Scientist: This site on flavodoxin from Pseudomonadota mixes acidic side chains with small and oily ones, across helices and loops. How does a binder cover the nonpolar parts while satisfying the charges beside them? We begin with an 80-residue minibinder.

The target sequence is MSYLLIVANCPSDNALKLFESVVKGAKDTDYPVVFKTPLEATAADVISSSGVILGTTENFGYMSGLVKDFLERIYYPCMDQTDGLPWAFYVKAGLNGTGATNSVQKVISGLRWKLVQEPVLFHGAFKQDFLEEAETLGAGMAEGLKLGIF

The starting binder is MSEKIEDLEKILLLIEAGKAPFVVSDEEFKKELEEIAEETGAKVKFKKYKHKYFIFIPDNASKKKLLKALKKLKKEEEKQ

Predicted structure:
Amino acid sequence: MSYLLIVANCPSDNALKLFESVVKGAKDTDYPVVFKTPLEATAADVISSSGVILGTTENFGYMSGLVKDFLERIYYPCMDQTDGLPWAFYVKAGLNGTGATNSVQKVISGLRWKLVQEPVLFHGAFKQDFLEEAETLGAGMAEGLKLGIF
Amino acid sequence: MSEKIEDLEKILLLIEAGKAPFVVSDEEFKKELEEIAEETGAKVKFKKYKHKYFIFIPDNASKKKLLKALKKLKKEEEKQ
């Protein structure tokens, strides 16, 4: 049995709360979960996974530099070995989120992963509802993998 | 436009985009979706998570059956 890999940068307490909520939602389904920071996560982690949730802040109209570094390190090792890998992602943004959203999808398009959920945007002032949305993302992804229908 | 029409629009868009799960909080709408799935023969998986229901549609045949039925339902709701 494989696992759901969750990788996200967490430069703030609020980013960490989102990450922990995604992990909690996934774990609530009893599906195996591996969660790592972008610096800790490797191509082997991705290749061995059954699916990936990626979380990024938006910085300068782009994904986080730490997330970009992760994607750069895993890109060629995963190419042609991870076709169709189910993935989903979220963006934590103060204003817009469009730049991070587009930049993540652009890089991953070359890997031919399957985006299985609409991108989740956590936009603006932090709210308690964001934590419930993050839990829902994690739980929904894990349930889909558990059912084997992604 | 009613809340039900908005929910129908959301589920139709997600089915067409091949995305899952749908998340529904309204118990009445969830029951209606169950009835439609039974009536059309569409295979649908409902998974409860807290106060929400995840809705997964495991194959393309079931997606087509649900799209047809839900488009019809949306038209009927719009006439009200």

Colleague: All structures here are modelled, and effects on binding are predicted by scoring them, with nothing measured. The binder's strands initially lie against the target helix running through Thr136 and Gly140, while a binder loop meets the target's backbone at Val116.

Scientist: Each candidate alters the best binder so far, the parent. What do Ala17Thr and Pro58Lys do?

Colleague: The candidate scores level with the parent, which stays. Old and new side chains alike only graze the target, position 17 at Glu118 and position 58 at Ile149.

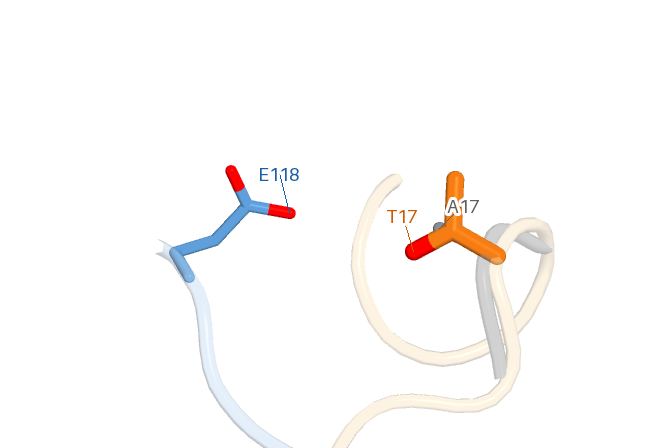
Ala17Thr beside target Glu118, with the old side chain gray, the new one orange and target residues blue. Only one of the repeated predictions is pictured each time, with dashes for its possible hydrogen bonds; the description keeps to bonds found in a majority of the models.

Scientist: And Leu14Gln, in the first helix?

Colleague: It is a predicted loss, so leucine stays. Leu14 brushes target Glu118, whereas glutamine finds no lasting partner, and binder Val23 also leaves target Thr136. The effect may therefore be indirect, through how the binder sits.

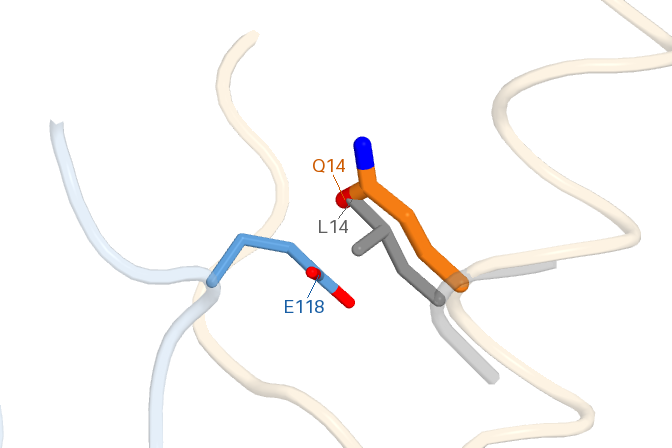
Leu14Gln near target Glu118.

Scientist: What about Leu14Tyr with Tyr49Glu?

Colleague: That pair scores far below the parent. Tyr49, on the second strand, hydrogen-bonds to target Asp28 and rests against it and Ala139. The candidate cannot be placed reliably, so its contacts are unknown. Glutamate might repel Asp28, but either replacement could contribute.

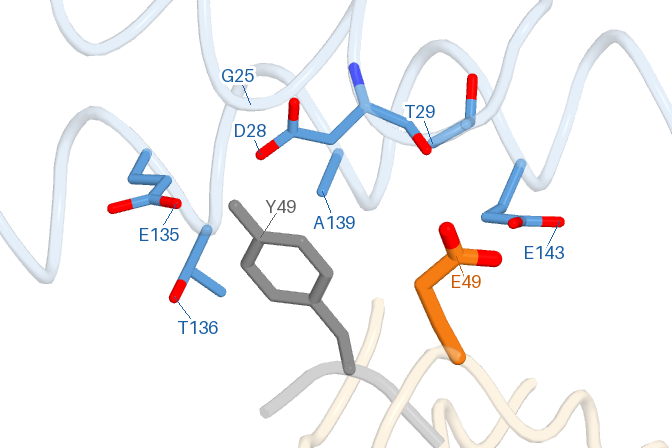
Tyr49Glu among target Asp28, Glu135 and Ala139.

Scientist: How does the loop replacement His51Leu fare?

Colleague: It is predicted to diminish binding and is dropped. Histidine hydrogen-bonds to target Glu132. Leucine's hydrocarbon side chain cannot, and it finds no stable contact in exchange, which plausibly explains the loss.

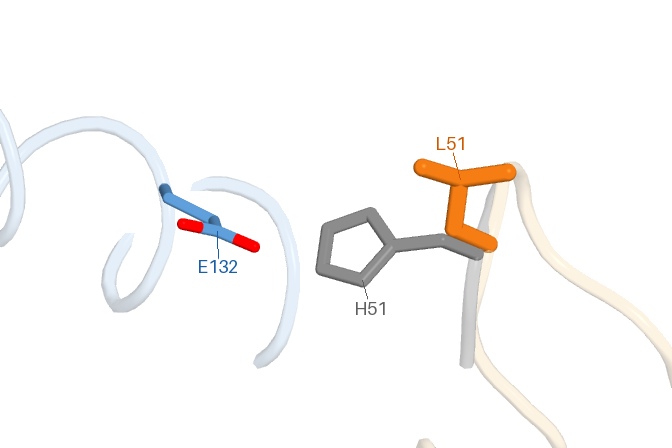
His51Leu beside target Glu132.

Scientist: Suppose we combine Tyr49Gln and Phe54Gln?

Colleague: The predicted loss is large, and no dependable binding arrangement emerges. In the parent, Phe54 on the third strand covers target Thr136, Ala139, Gly140 and Glu143, next to the patch under binder Tyr49. Flexible, polar glutamines probably cover that surface poorly, though their effects cannot be separated.

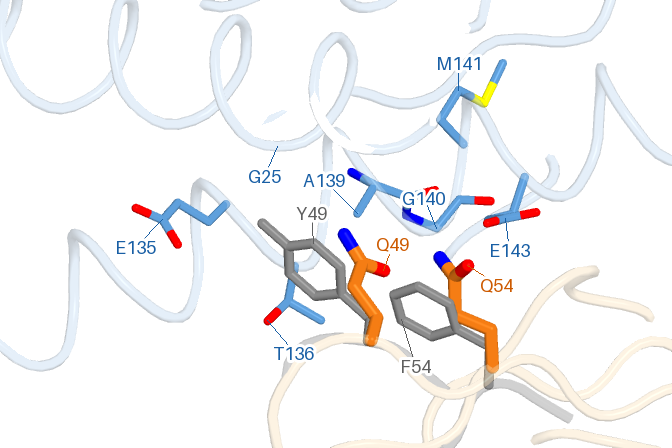
Tyr49Gln and Phe54Gln laid onto the parent's pose, near target Thr136, Ala139 and Gly140.

Scientist: And His51Asn together with Phe56Gln?

Colleague: They are predicted to diminish binding sharply, leaving the binder's placement uncertain. Phe56, also on the third strand, lies against target Glu143, Gly144, Leu147, Ile149 and Phe150. An amide seems ill suited to that largely oily patch, but the histidine's hydrogen bond is also at stake.

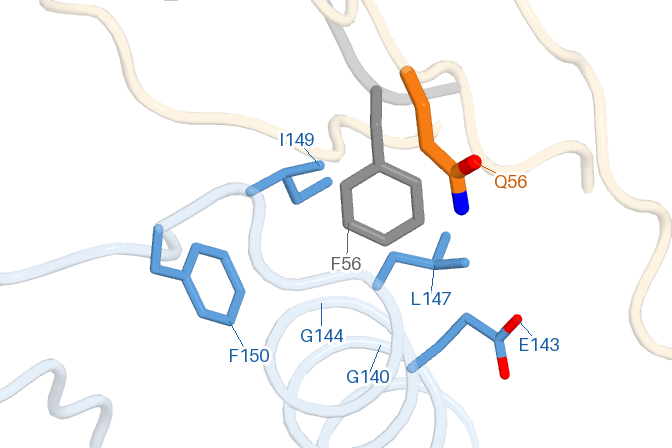
Phe56Gln facing target Gly144, Leu147, Ile149 and Phe150.

Scientist: What happens with Lys45Leu on the second strand?

Colleague: Predicted binding is essentially unchanged, so lysine remains. Both residues just skim target Leu147, perhaps too lightly for a more hydrophobic side chain to matter.

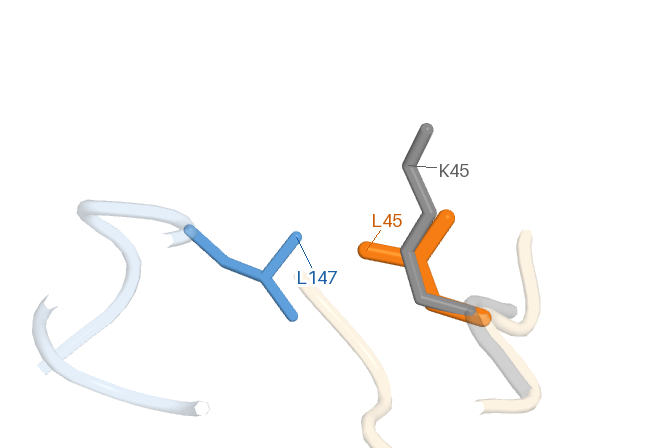
Lys45Leu near target Leu147.

Scientist: How about Tyr49Ser plus Lys50Arg?

Colleague: This candidate scores far below the parent and has no trustworthy docked structure. The binder's loop residue Lys50 forms a salt bridge with target Glu135, while lying near the target's positive Lys24. Arginine keeps that charge, whereas serine lacks tyrosine's reach and surface, so I suspect the missing ring, without proof.

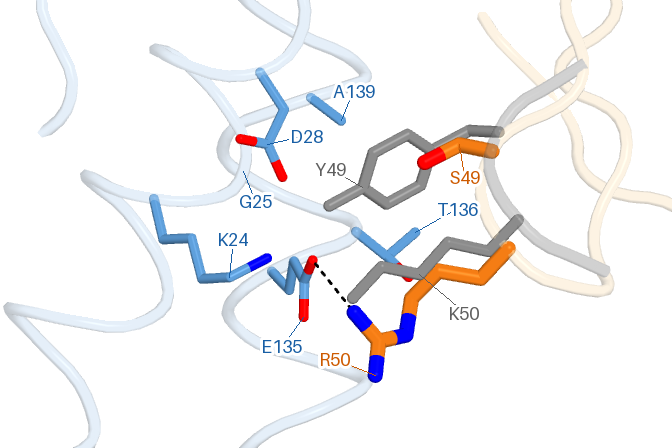
Lys50Arg and Tyr49Ser with target Lys24, Asp28, Glu135 and Ala139.

Scientist: What do Pro21Thr and Pro58Leu give?

Colleague: A predicted loss. On the first strand, Pro21 meets target Gln117 and Gly140, while threonine meets Phe150 instead. Leu58, like proline, hardly reaches target Ile149. Binder Lys47 gains a salt bridge to target Glu143, but binder Ala20 loses its backbone hydrogen bond to target Val116, and binder Phe54 and Phe56 lose some packing. Those disruptions may outweigh the bridge.

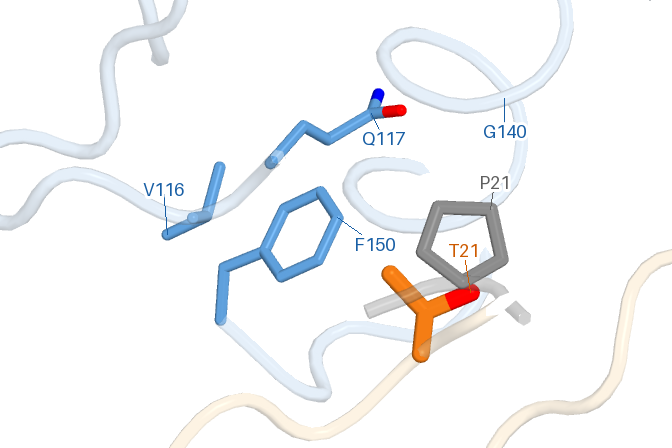
Pro21Thr among target Val116, Gln117, Gly140 and Phe150.

Scientist: And Phe54Leu with Pro58Leu?

Colleague: This pair scores above the parent, and both are carried forward. Leu54 keeps only target Ala139 from the ring's contacts, and Leu58 still just grazes target Ile149. Nearby, binder Lys45 settles against target Leu147, binder Lys47 trades that residue for a salt bridge with target Glu143, and binder Phe56 exchanges target Phe150 for Gly140. Binder Val23 leaves target Thr136. A smaller residue at 54 may let the strands reseat, though it is never tested alone.

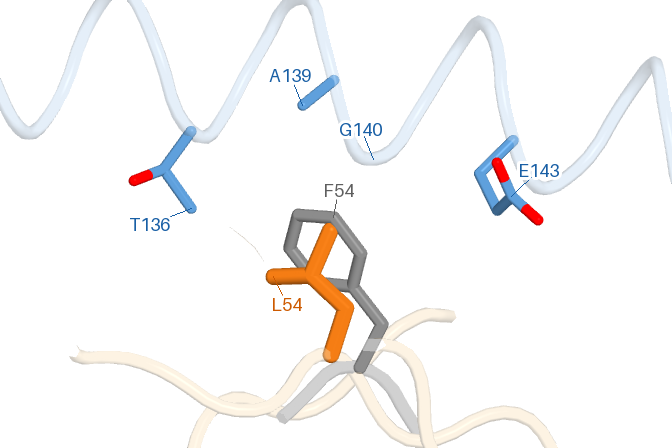
Phe54Leu against target Thr136, Ala139, Gly140 and Glu143.

Scientist: On that parent, what does Phe56Tyr do?

Colleague: It scores about the same and is not kept. The ring still covers target Glu143, Gly144, Leu147 and Ile149, while a hydrogen bond to the Gly140 backbone replaces packing there. That bond may merely repay the cost of taking the hydroxyl out of water.

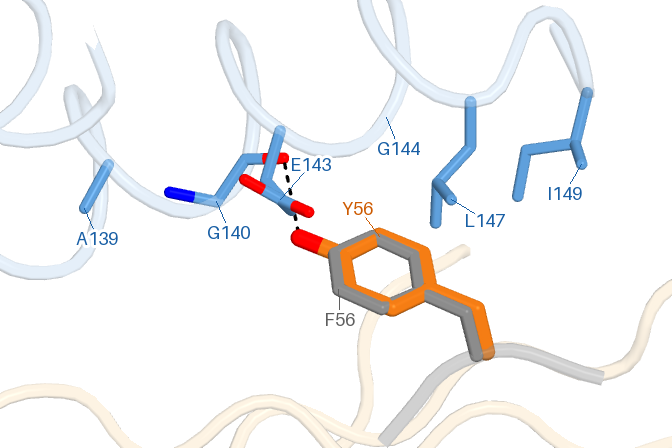
Phe56Tyr with target Gly140, Gly144, Leu147 and Ile149.

Scientist: What about Ala20Ser and Ile57Val?

Colleague: Together they are predicted to diminish binding. Serine preserves the loop's backbone bond to target Val116, and valine on the third strand brushes target Ile149 as isoleucine does. The contacts do not explain this loss.

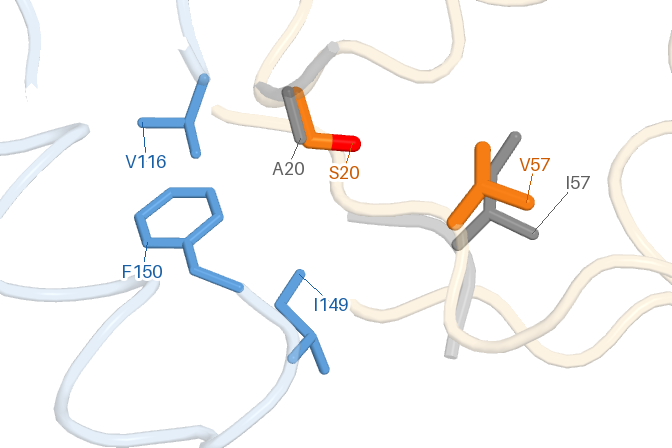
Ala20Ser and Ile57Val near target Val116, Ile149 and Phe150.

Scientist: How do Tyr49Glu and Leu58Met compare with the parent?

Colleague: They score far below it. Methionine makes fuller contact with target Ile149 and adds Leu147, but glutamate gives up tyrosine's hydrogen bond to target Asp28 and its packing against Asp28, Glu135 and Ala139. It also puts a negative charge beside Glu135. Lost coverage and repulsion are the likely causes.

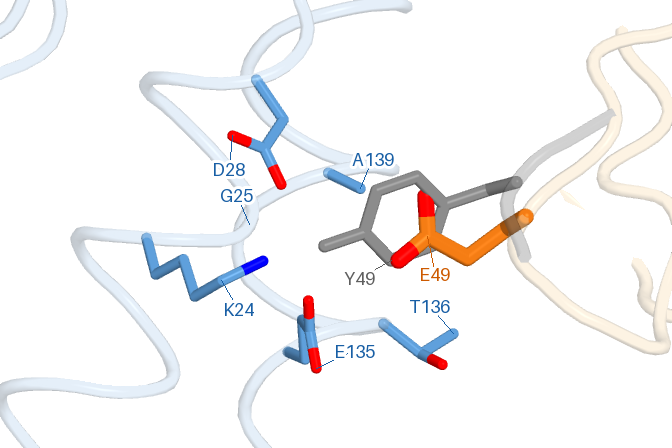
Tyr49Glu beside target Asp28, Glu135 and Ala139.

Scientist: And Lys45Arg combined with Phe56Tyr?

Colleague: There is no clear predicted change, so the parent stands. Arginine leans on target Leu147 as lysine does, and tyrosine again bonds to the backbone of target Gly140. The salt bridge from binder Lys47 to target Glu143 disappears without an evident net cost.

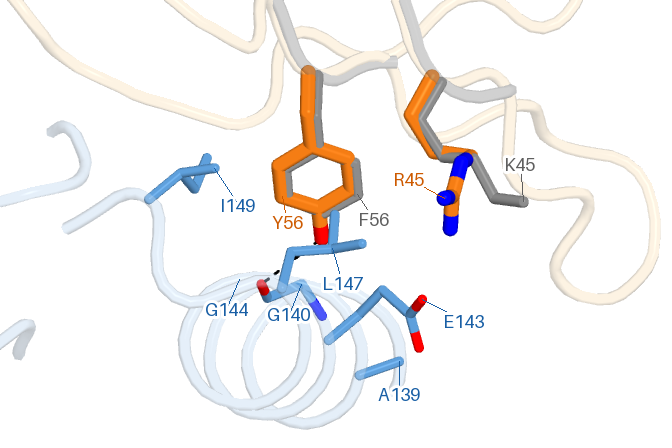
Phe56Tyr and Lys45Arg near target Gly140, Glu143 and Leu147.

Scientist: What does Lys19Tyr do in the loop?

Colleague: It is predicted to boost binding and enters the parent. Both residues lie along target Leu115, Val116, Gln117 and Glu118. Tyrosine gives up the salt bridge to Glu118, but binder Lys10 takes it over. A broad ring may cover this stretch better while the acid still has a partner.

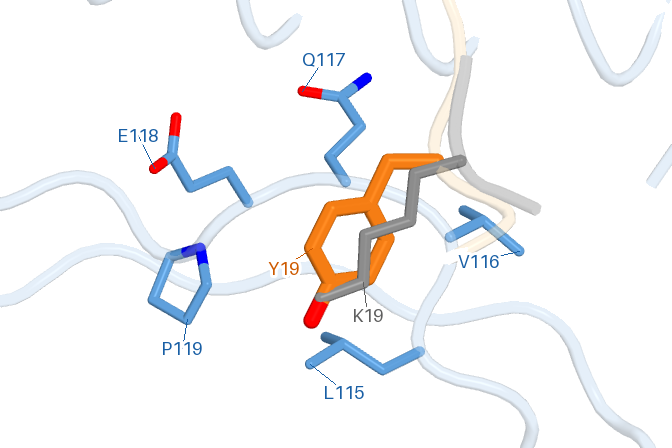
Lys19Tyr along target Leu115, Val116, Gln117 and Glu118.

Scientist: With Tyr19 in place, how does Phe56Tyr fare?

Colleague: It scores roughly even, and phenylalanine stays. Packing at target Gly140 again becomes a hydrogen bond to its backbone, with the other ring contacts preserved. The ring itself seems to be what counts.

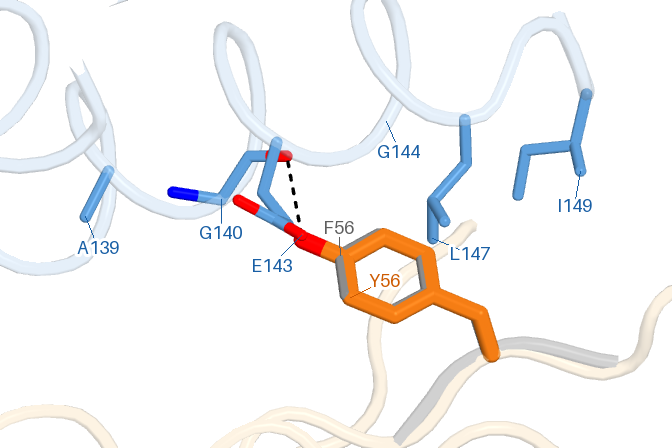
Phe56Tyr beside target Gly140, Glu143, Leu147 and Ile149.

Scientist: What about Leu14Gln with Pro21Leu?

Colleague: That is a predicted gain, and both are kept. In the parent, Pro21 rests on target Gly140. Leucine also reaches Gln117 and Phe150 and forms a backbone hydrogen bond with Val116, plausibly using the amide hydrogen that proline lacks. Gln14 lies against target Glu118, as the parent's leucine does.

Elsewhere, the backbone of binder Gly18 bonds to target Lys114, and binder Val23 and Lys45 meet target Thr136 and Ile149, respectively. The binder loses its Lys10 salt bridge, its Lys52 hydrogen bond to target Thr136 and its Leu54 contact with target Ala139. Since Leu14Gln alone scores below the starting design, Pro21Leu is the likelier contributor, but it is not isolated.

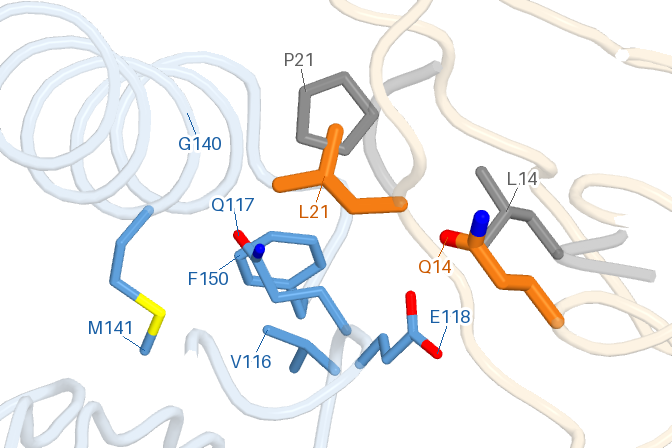
Pro21Leu and Leu14Gln with target Val116, Gln117, Glu118, Gly140 and Phe150.

Scientist: Which design comes out best overall?

Colleague: That candidate, carrying Leu14Gln, Lys19Tyr, Pro21Leu, Phe54Leu and Pro58Leu. It scores far above the start, and its interface is predicted with confidence.

Its sequence is MSEKIEDLEKILLQIEAGYALFVVSDEEFKKELEEIAEETGAKVKFKKYKHKYLIFILDNASKKKLLKALKKLKKEEEKQ

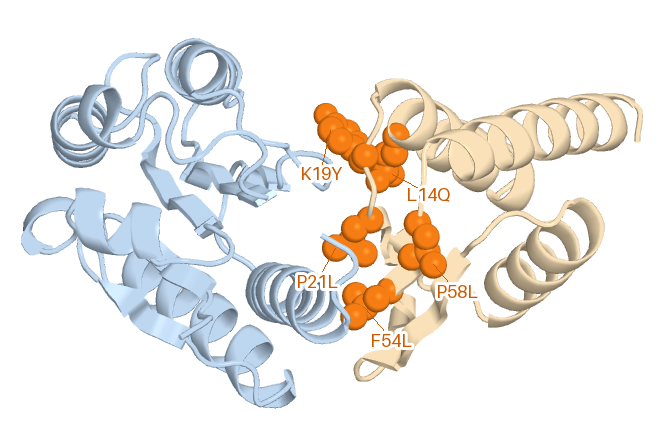
The final complex, with the target pale blue, the binder pale orange and side chains that differ from the start as orange spheres.

Scientist: So what does this target want from a binder?

Colleague: Along the target loop around Val116, the predictions favor tyrosine at binder position 19, backbone hydrogen bonds from positions 20 and 21, and leucine at 21, as seen alongside Gln14. Against the helices, they favor binder Tyr49 reaching target Asp28 and Glu135, a nonpolar residue such as leucine at 54 over target Gly140, and phenylalanine or tyrosine at 56 beside target Gly144 and Ile149. Binder Lys47 and Lys50 pair with the flanking acids.

They disfavor leucine at 51 and the combinations that put glutamine at 54 or 56. Above all, they favor keeping Tyr49: every candidate with glutamate, glutamine or serine there shows a large predicted loss, although each also carries another replacement.